Client: The target is a VOC domain-containing protein from Massilia, possibly just one domain of it: MFPSQPNPLCARKNIVSNQKQRPDIKSDKLVVIFIPVRKGMMKEMKTFYGDVLSFTIYGSEFLVNNIENIRGQLQYSEITIDIAKNSLFQFNIESNFPEYCISLRQQGVVFNLLAMTPGGYMAEIMDPCNNSILIGCDSFENNGNVDISDWNEYRRY

The starting minibinder is: MTFEEAVEQMRRQAEAFMELFPDDDVSATLEVERDGDRVTLSMSMYARKSKIRLQQRLVFEED

Co-folded model of the target and the binder:
């Protein structure tokens, strides 16, 4: 019997394939949220969303929750962006959240929160421009048996 | 983009979001906060059954 083996490079592919499928959407409307990009950071930001998070990306747009109608648009902004506590969006993965988080950490992703809640796992990460992103997972599956006792800073007590 | 353009864009995005999830419990809120020379425009959209959450926060600095 083999436990599931997390692999940093395979985890990148698993991240894309493991993103939770969203309900069938019949509208042709498009929802776009702007992802602020500081001057000089566009290439690094495209690499982060496209390669590190493995989002489907078309030029400067990426799909949120793998939904064609919901996109993050990477855009240089003349507007000063407050990188306060509010996340720009949430995406979800299907399962094996601890292995997923380990893979992201190995790639240098900054985590502000790792938590186990009654409804599943949750994390908060930062992109290279210090925008906050939430990651959720409804499944408690931990097939790699990753030790999450280190996560006790994220638990309700 | 100007503050007025951002407000209108956020309104349109909230309307589009609600149309994408007609059978869901959808909420959308728009908040404007002024703190001295800083104006913060925040939009939050949530489709509860689908567990889809989007938020946009833009800050405008006045001279």
């Amino acid at each position: 019997m083999f436990p599931s083996q997390p692999n940093p490079l395979c985890a990148r592919k698993n991240i894309v394939s493991n993103q939770k499928q969203r309900p069938d959407i019949k509208s042709d409307k498009l929802v776009v949220i702007f992802i602020p990009v500081r001057k000089g950071m566009m290439k690094e930001m495209k690499t982060f969303y496209g390669d590190v998070l493995s989002f489907t990306i078309y030029g400067s747009e990426f799909l949120v929750n793998n939904i064609e109608n919901i996109r993050g648009q990477l855009q240089y902004s003349e507007i000063t962006i407050d990188i306060a506590k509010n996340s720009l969006f949430q995406f979800n993965i299907e399962s094996n959240f601890p292995e997923y988080c380990i893979s992201l950490r190995q790639q240098g992703v900054v985590f502000n929160l790792l938590a186990m809640t009654p409804g599943g796992y949750m994390a908060e990460i930062m992109d290279p421009c210090n925008n906050s992103i939430l990651i959720g997972c409804d499944s408690f599956e931990n097939n790699g048996n990753v030790d999450i006792s280190d996560w006790n800073e994220y638990r309700r007590y | 983009m100007t503050f007025e353009e951002a407000v209108e864009q956020m309104r349109r995005q909230a309307e589009a979001f609600m149309e994408l999830f007609p059978d869901d419990d959808v909420s959308a809120t728009l908040e404007v906060e002024r703190d001295g020379d800083r104006v913060t425009l925040s939009m939050s959209m949530y489709a509860r059954k689908s567990k889809i959450r989007l938020q946009q926060r833009l800050v405008f600095e006045e001279d």

Consultant: The structures are modelled, so every effect on binding is a prediction rather than a measurement.

Client: Binder K51 forms a salt bridge with target D138 and a backbone hydrogen bond to N92, while binder L54 rests against target I33 and I70. Does K51→N + L54→N improve binding?

Consultant: No, it is predicted to bind worse, and the starting design remains the reference. No reliable pose emerges. Losing a charge pair and a hydrophobic contact could each contribute.

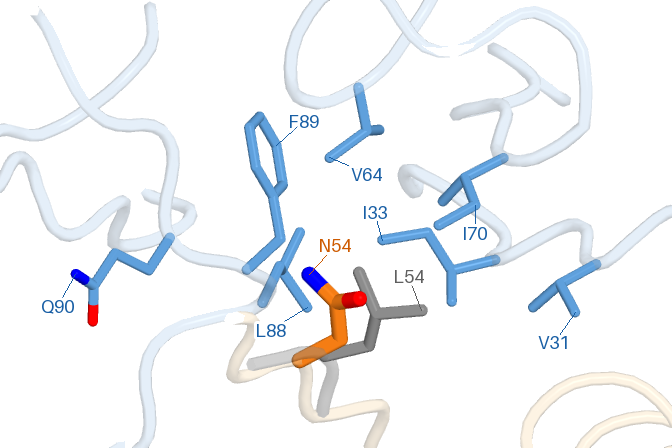
L54→N near target I33 and I70, with the old side chain gray, the new one orange and target residues blue. Throughout, dashed lines are the polar contacts of just the one model drawn; the discussion ignores those that don't recur across predictions.

Client: Binder E19 touches target K29, L20 touches target K29, V31, N69 and I70, and R53 hydrogen-bonds to target Q90. How would E19→W + L20→M + R53→F change engagement?

Consultant: Predicted engagement weakens. The pose shifts, F53 keeps the backbone bond to target Q90, and neither W19 nor M20 holds target K29. Removing the acid beside that lysine may contribute.

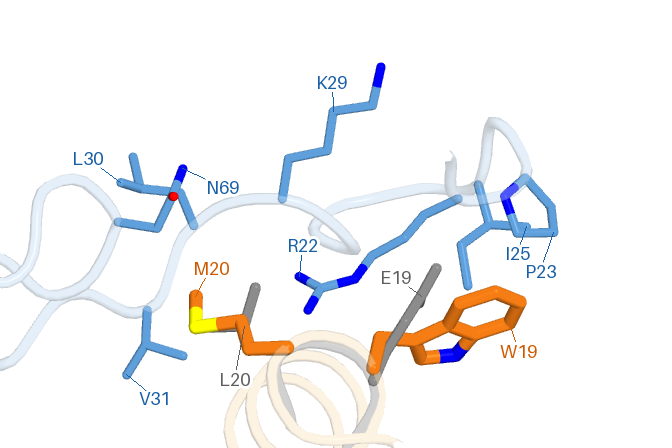
L20→M and E19→W near target K29, L30, V31 and N69.

Client: Binder M45 grazes target V31, R53 bonds to target Q90, and Q56 meets target I33 and F34. Suppose we introduce M45→Y + R53→M + Q56→R?

Consultant: Predicted binding falls sharply. With no dependable pose, I cannot single out a replacement as the cause.

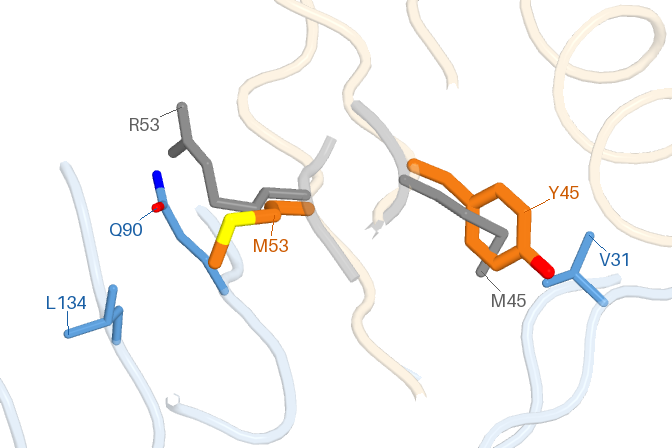
R53→M and M45→Y with target V31, Q90 and L134.

Client: On the binder's helix, Q13 contacts target V31 and hydrogen-bonds to the V32 backbone, while A16 skims target K29 to V31. Binder I52 touches target I67. Does Q13→F + A16→K + I52→V help?

Consultant: No, modelled binding is worse. In a shifted pose, F13 meets target V31 and I33 but cannot make the side-chain hydrogen bond. The shorter V52 loses target I67, and binder E19 loses target K29. Any of these could matter.

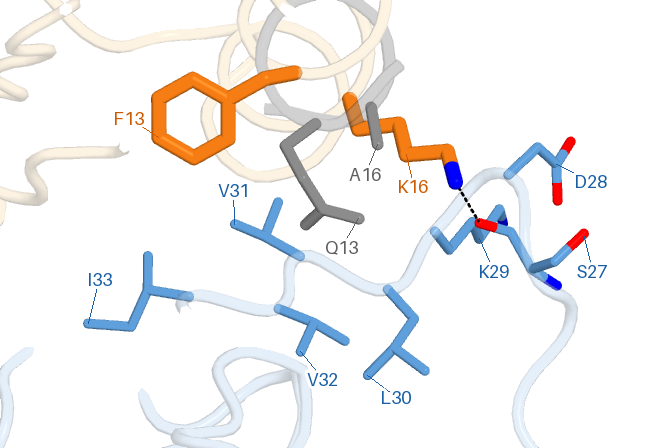
Q13→F and A16→K beside target S27 through I33.

Client: Binder R53, on the third strand, pairs backbones with target Q90 and makes a further hydrogen bond to it. How would R53→M alone change engagement?

Consultant: It strengthens predicted engagement, and this variant becomes the reference. M53 keeps the backbone pairing and lies against target S87, F89 and Q90, although binder Q56 loses its bond to target F34. A flexible, uncharged side chain probably fits this partly aromatic surface better.

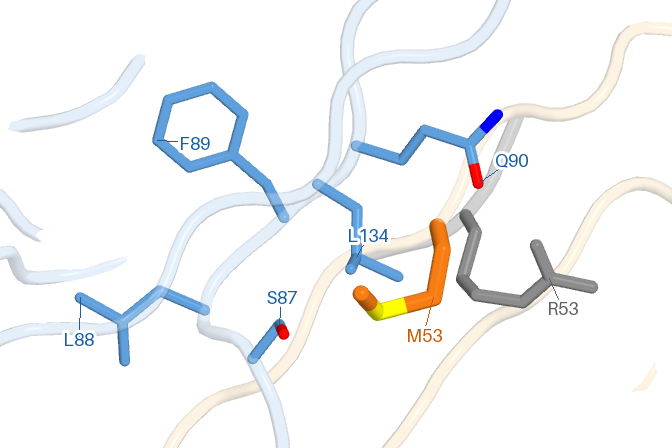
R53→M beside target S87, F89 and Q90.

Client: Binder M53 now covers that patch, and binder R57 touches target A84. Suppose we make M53→Q + R57→L?

Consultant: Probably little change in predicted binding, so the reference stays. Q53 retains only the backbone pairing, and L57 just brushes target I83. The contacts don't explain why losing that packing costs so little.

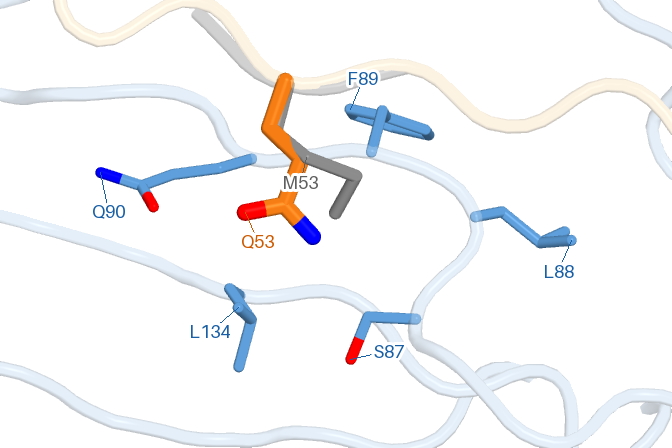
M53→Q beside target S87, F89 and Q90.

Client: Binder A16 sits against target K29. Does A16→K by itself improve binding?

Consultant: No, the prediction is weaker binding. K16 reaches target D28, but binder E19 and L20 lose target K29, and binder Q13 loses its packing with target V31. A long, positive side chain may crowd this loop or repel its lysine.

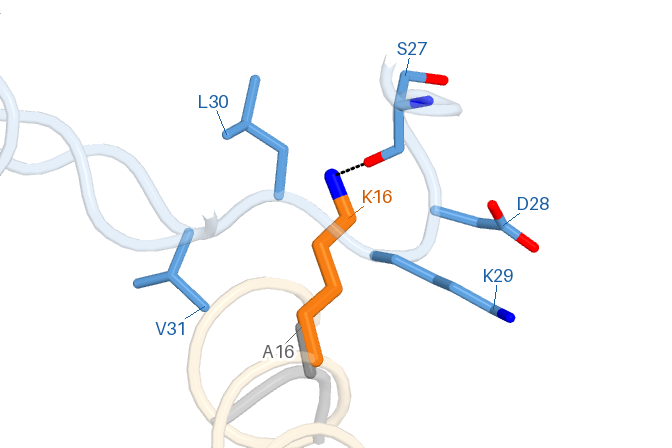
A16→K beside target D28, K29 and V31.

Client: Binder Q55 pairs backbones with target L88 and touches N86, while binder R57 meets target A84. How would Q55→R + R57→T change engagement?

Consultant: Modelled engagement strengthens, making this the new reference. As the pose shifts, R55 keeps the old contacts and adds a hydrogen bond to the backbone of target S87, and T57 settles against target T80. Arginine's reach may help, though the two replacements aren't separated.

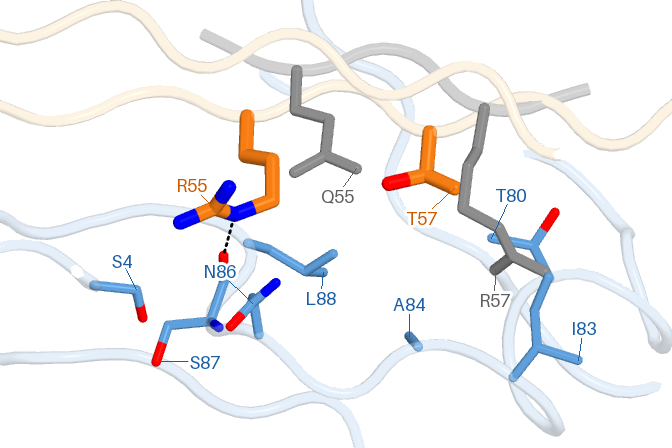
Q55→R and R57→T near target T80, N86, S87 and L88.

Client: Binder M18 has no stable target contact, and R38, on the second strand, touches target I83. Suppose we introduce M18→R + R38→Y?

Consultant: Binding is expected to improve, and both replacements join the reference. The pose adjusts and Y38 spans target I79 and I83, while R18 stays out of contact. An aromatic ring plausibly suits these helical isoleucines, but its effect isn't isolated.

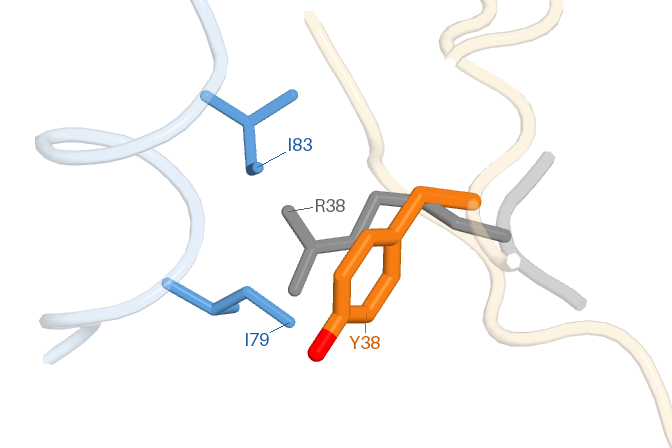
R38→Y beside target I79 and I83.

Client: Binder F17 contacts target V31, E19 contacts target K29, and D35 grazes target I83. Does F17→G + E19→Y + D35→E improve binding?

Consultant: No, predicted binding drops. Y19 and E35 keep similar contacts, but G17 hardly reaches target V31. Glycine removes a hydrophobic side chain and tends to destabilize helices, while tyrosine gives up the charge near target K29; either could contribute.

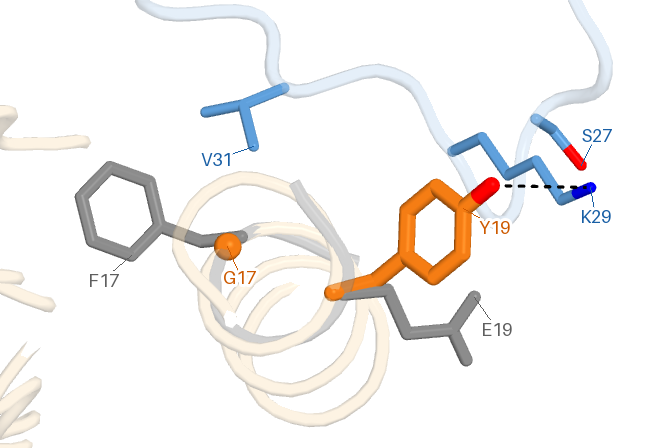
E19→Y and F17→G near target S27, K29 and V31.

Client: Binder Y38 covers target I79 and I83, and M53 lies against target F89 and Q90. How would Y38→F + M53→S change engagement?

Consultant: It greatly weakens predicted engagement. The pose moves, F38 makes no lasting contact, and S53 keeps only the backbone pairing. Binder R55 also loses its bond to target S87, and binder V59 leaves target I79. Packing seems to suffer at two sites at once.

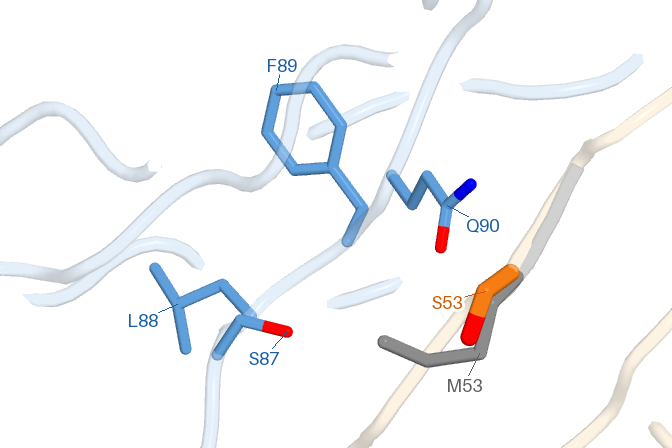
M53→S beside target S87, F89 and Q90.

Client: Binder T29 has no consistent target contact, and M45 only skims target V31. Suppose we make T29→V + M45→L?

Consultant: Predicted binding is about the same, and the reference is unchanged. The pose shifts, but V29 remains out of contact and L45 still only skims target V31. Both positions appear peripheral to the interface.

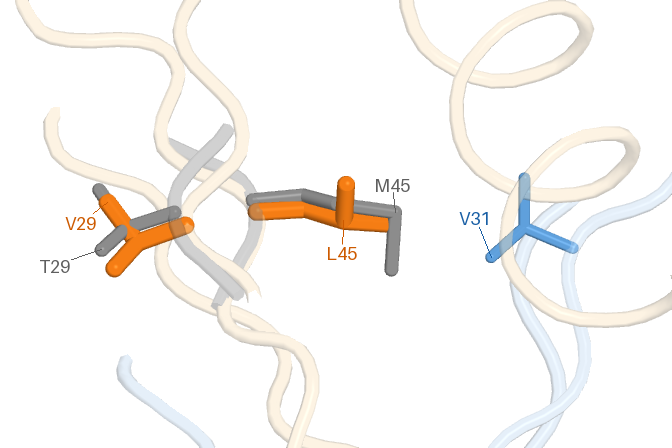
M45→L and T29→V with target V31.

Client: Binder M53 contacts target F89 and pairs with Q90. Does restoring arginine, M53→R, improve the current reference?

Consultant: No, it is predicted to bind much worse. R53 moves to target N92 and forms a salt bridge with D138, both of which binder K51 loses. Binder R55 now pairs with target Q90, suggesting the strand has slipped out of register. A new salt bridge need not be a net gain.

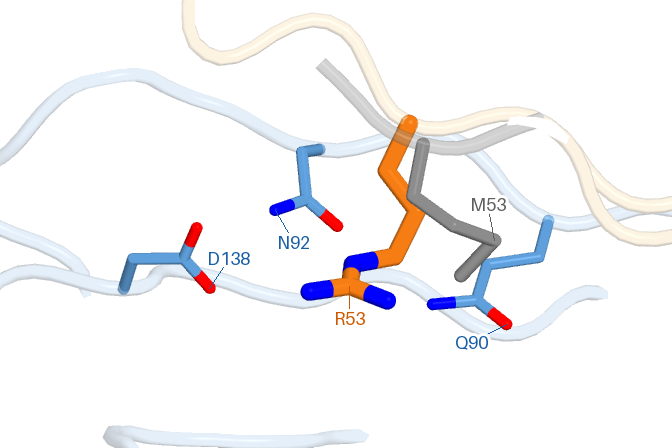
M53→R with target Q90, N92 and D138.

Client: Binder L20 touches target I25, K29, V31, N69 and I70, and M53 lies by target F89 and Q90. How would L20→I + M53→R change engagement?

Consultant: Computed engagement weakens greatly. I20 retains only target V31 and N69, and R53 touches Q90 without the backbone pairing. Arginine doesn't take target D138 here, so losing methionine's fit may be the common cause. This variant cannot establish isoleucine's own cost.

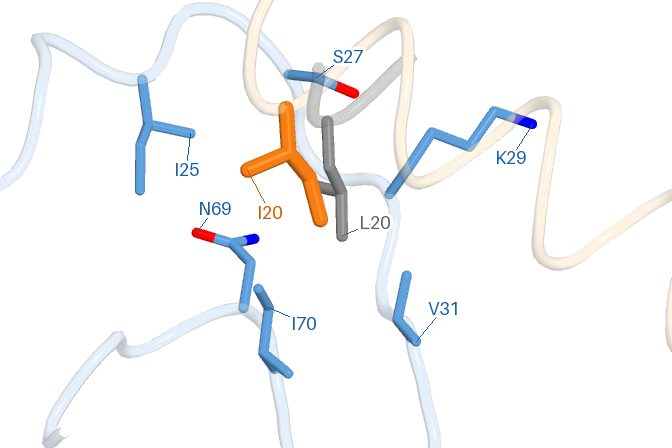
L20→I near target K29, V31, N69 and I70.

Client: Binder F17 meets target V31, S50 grazes target N92, and V59 contacts target I79, T80 and I83. Suppose we introduce F17→L + S50→T + V59→A?

Consultant: Binding is expected to weaken. L17 still meets target V31, but in the shifted pose T50 and A59 have no persistent contacts, and binder Y38 loses target I83. Alanine may be too short to reach the target helix.

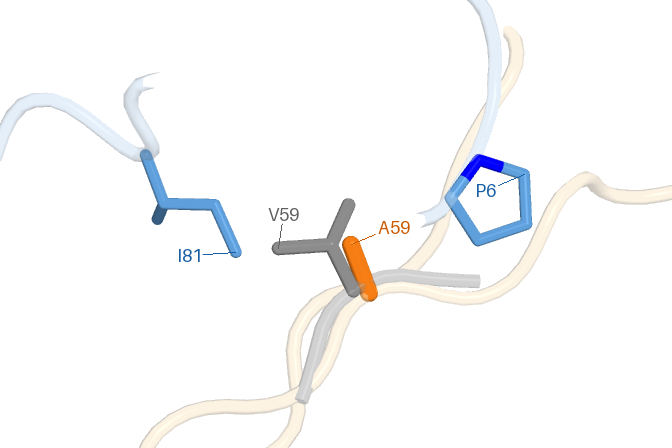
V59→A with target P6 and I81.

Client: Binder L54 nestles among target V31, I33 and I70. Does L54→I improve binding?

Consultant: No, predicted binding is far worse. I54 touches the same three residues, so the contacts don't explain it. Isoleucine branches closer to the backbone, and that shape may fit this hydrophobic site poorly.

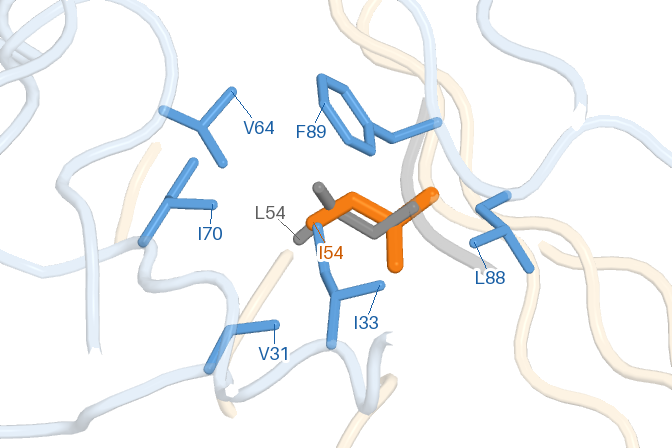
L54→I among target V31, I33 and I70.

Client: Binder E33 and S42 have no regular target contacts, and I52 only brushes target I67, I70 and Q90. How would E33→R + S42→T + I52→L change engagement?

Consultant: It strengthens predicted engagement, and all three enter the reference. L52 fits against target I67, while R33 and T42 lightly touch target I83 and N86, respectively. Binder Q56 gains target I33, and L54 loses target V31. Leucine's fit is a plausible reason, though the credit cannot be divided.

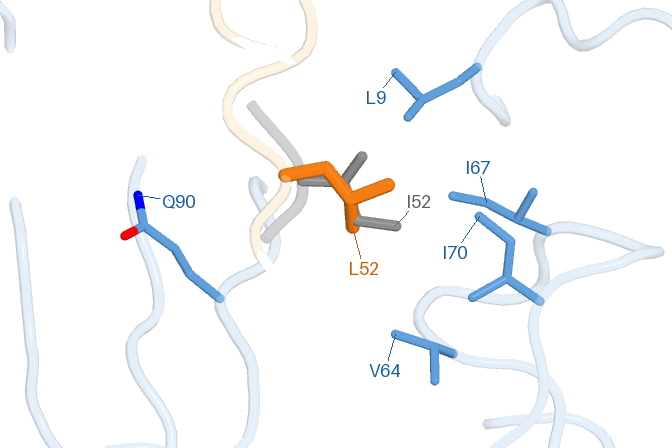
I52→L near target V64, I67 and I70.

Client: Binder Q13 touches target V31 and bonds to the V32 backbone, S27 makes no steady contact, and D35 skims target I83. Suppose we make Q13→N + S27→M + D35→E?

Consultant: Modelled binding weakens sharply. Yet N13 keeps both interactions, M27 stays out of contact, and E35 sits more firmly against target I83. These contacts leave the loss unexplained.

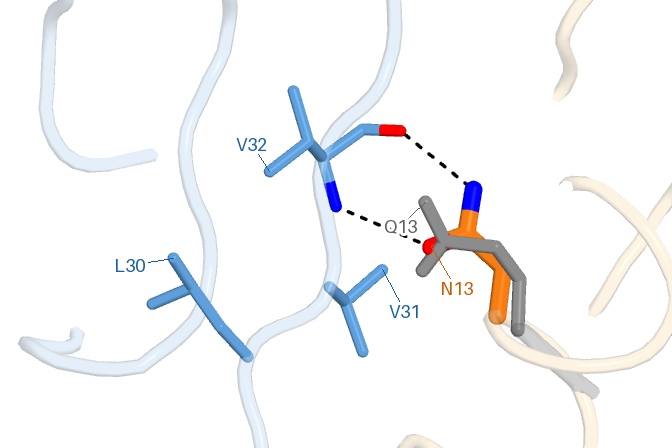
Q13→N beside target L30, V31 and V32.

Client: Binder F17 contacts target V31 and I70, L52 contacts target I67, and Q56 contacts target I33 and F34. Does F17→L + L52→F + Q56→W improve binding?

Consultant: No, it is predicted to be much worse, with no trustworthy pose. Two larger rings on the binding strand may crowd the interface, but that is only an inference.

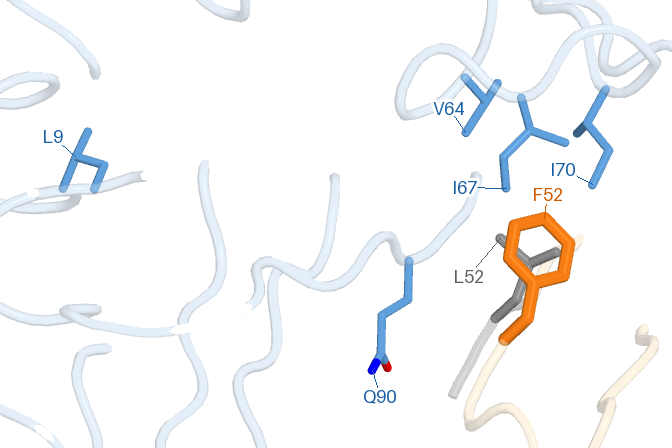
L52→F near target V64, I67 and I70.

Client: Which design comes out best overall?

Consultant: The one carrying M18→R + E33→R + R38→Y + S42→T + I52→L + R53→M + Q55→R + R57→T. It is predicted to bind far better than the start, with a confidently modelled interface.

Its sequence is: MTFEEAVEQMRRQAEAFRELFPDDDVSATLEVRRDGDYVTLTMSMYARKSKLMLRQTLVFEED

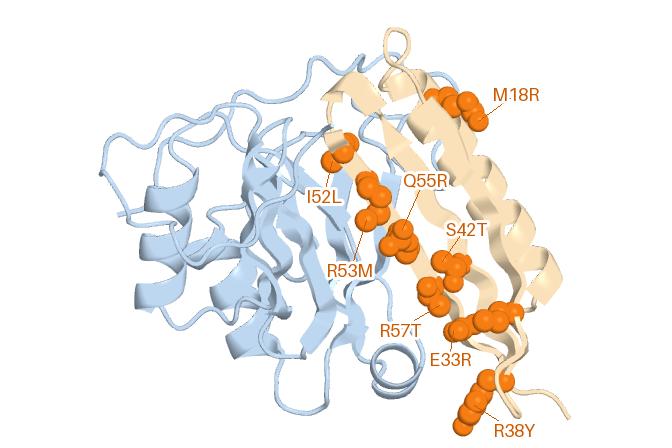
The final complex, with the target pale blue, the binder pale orange and side chains that differ from the start as orange spheres.

Client: What does this target want from a binder?

Consultant: The predictions favor a strand that pairs with the backbone of target L88 and Q90 through binder positions 55 and 53. The clearest preferences, from single replacements, are methionine over arginine at binder position 53, leucine over isoleucine at 54, and alanine over lysine at 16.

Other preferences rest on combined replacements and modelled contacts. On that strand, they favor K51 for target D138, L52 for target I67, R55 for the target S87 backbone, and Q56 beside target I33 and F34. Binder Y38 and V59 cover target I79 and I83 with hydrophobic surface. On the binder's helix, Q13 hydrogen-bonds to target V32, F17 and L20 cover target V31 and I70, and E19 lies by target K29.

The predictions argue against a positive charge at binder position 16 or 53 and, less certainly, against tiny side chains at 17, 53 or 59 and extra bulk at 52 and 56. Even a replacement that preserves every contact can lower predicted binding.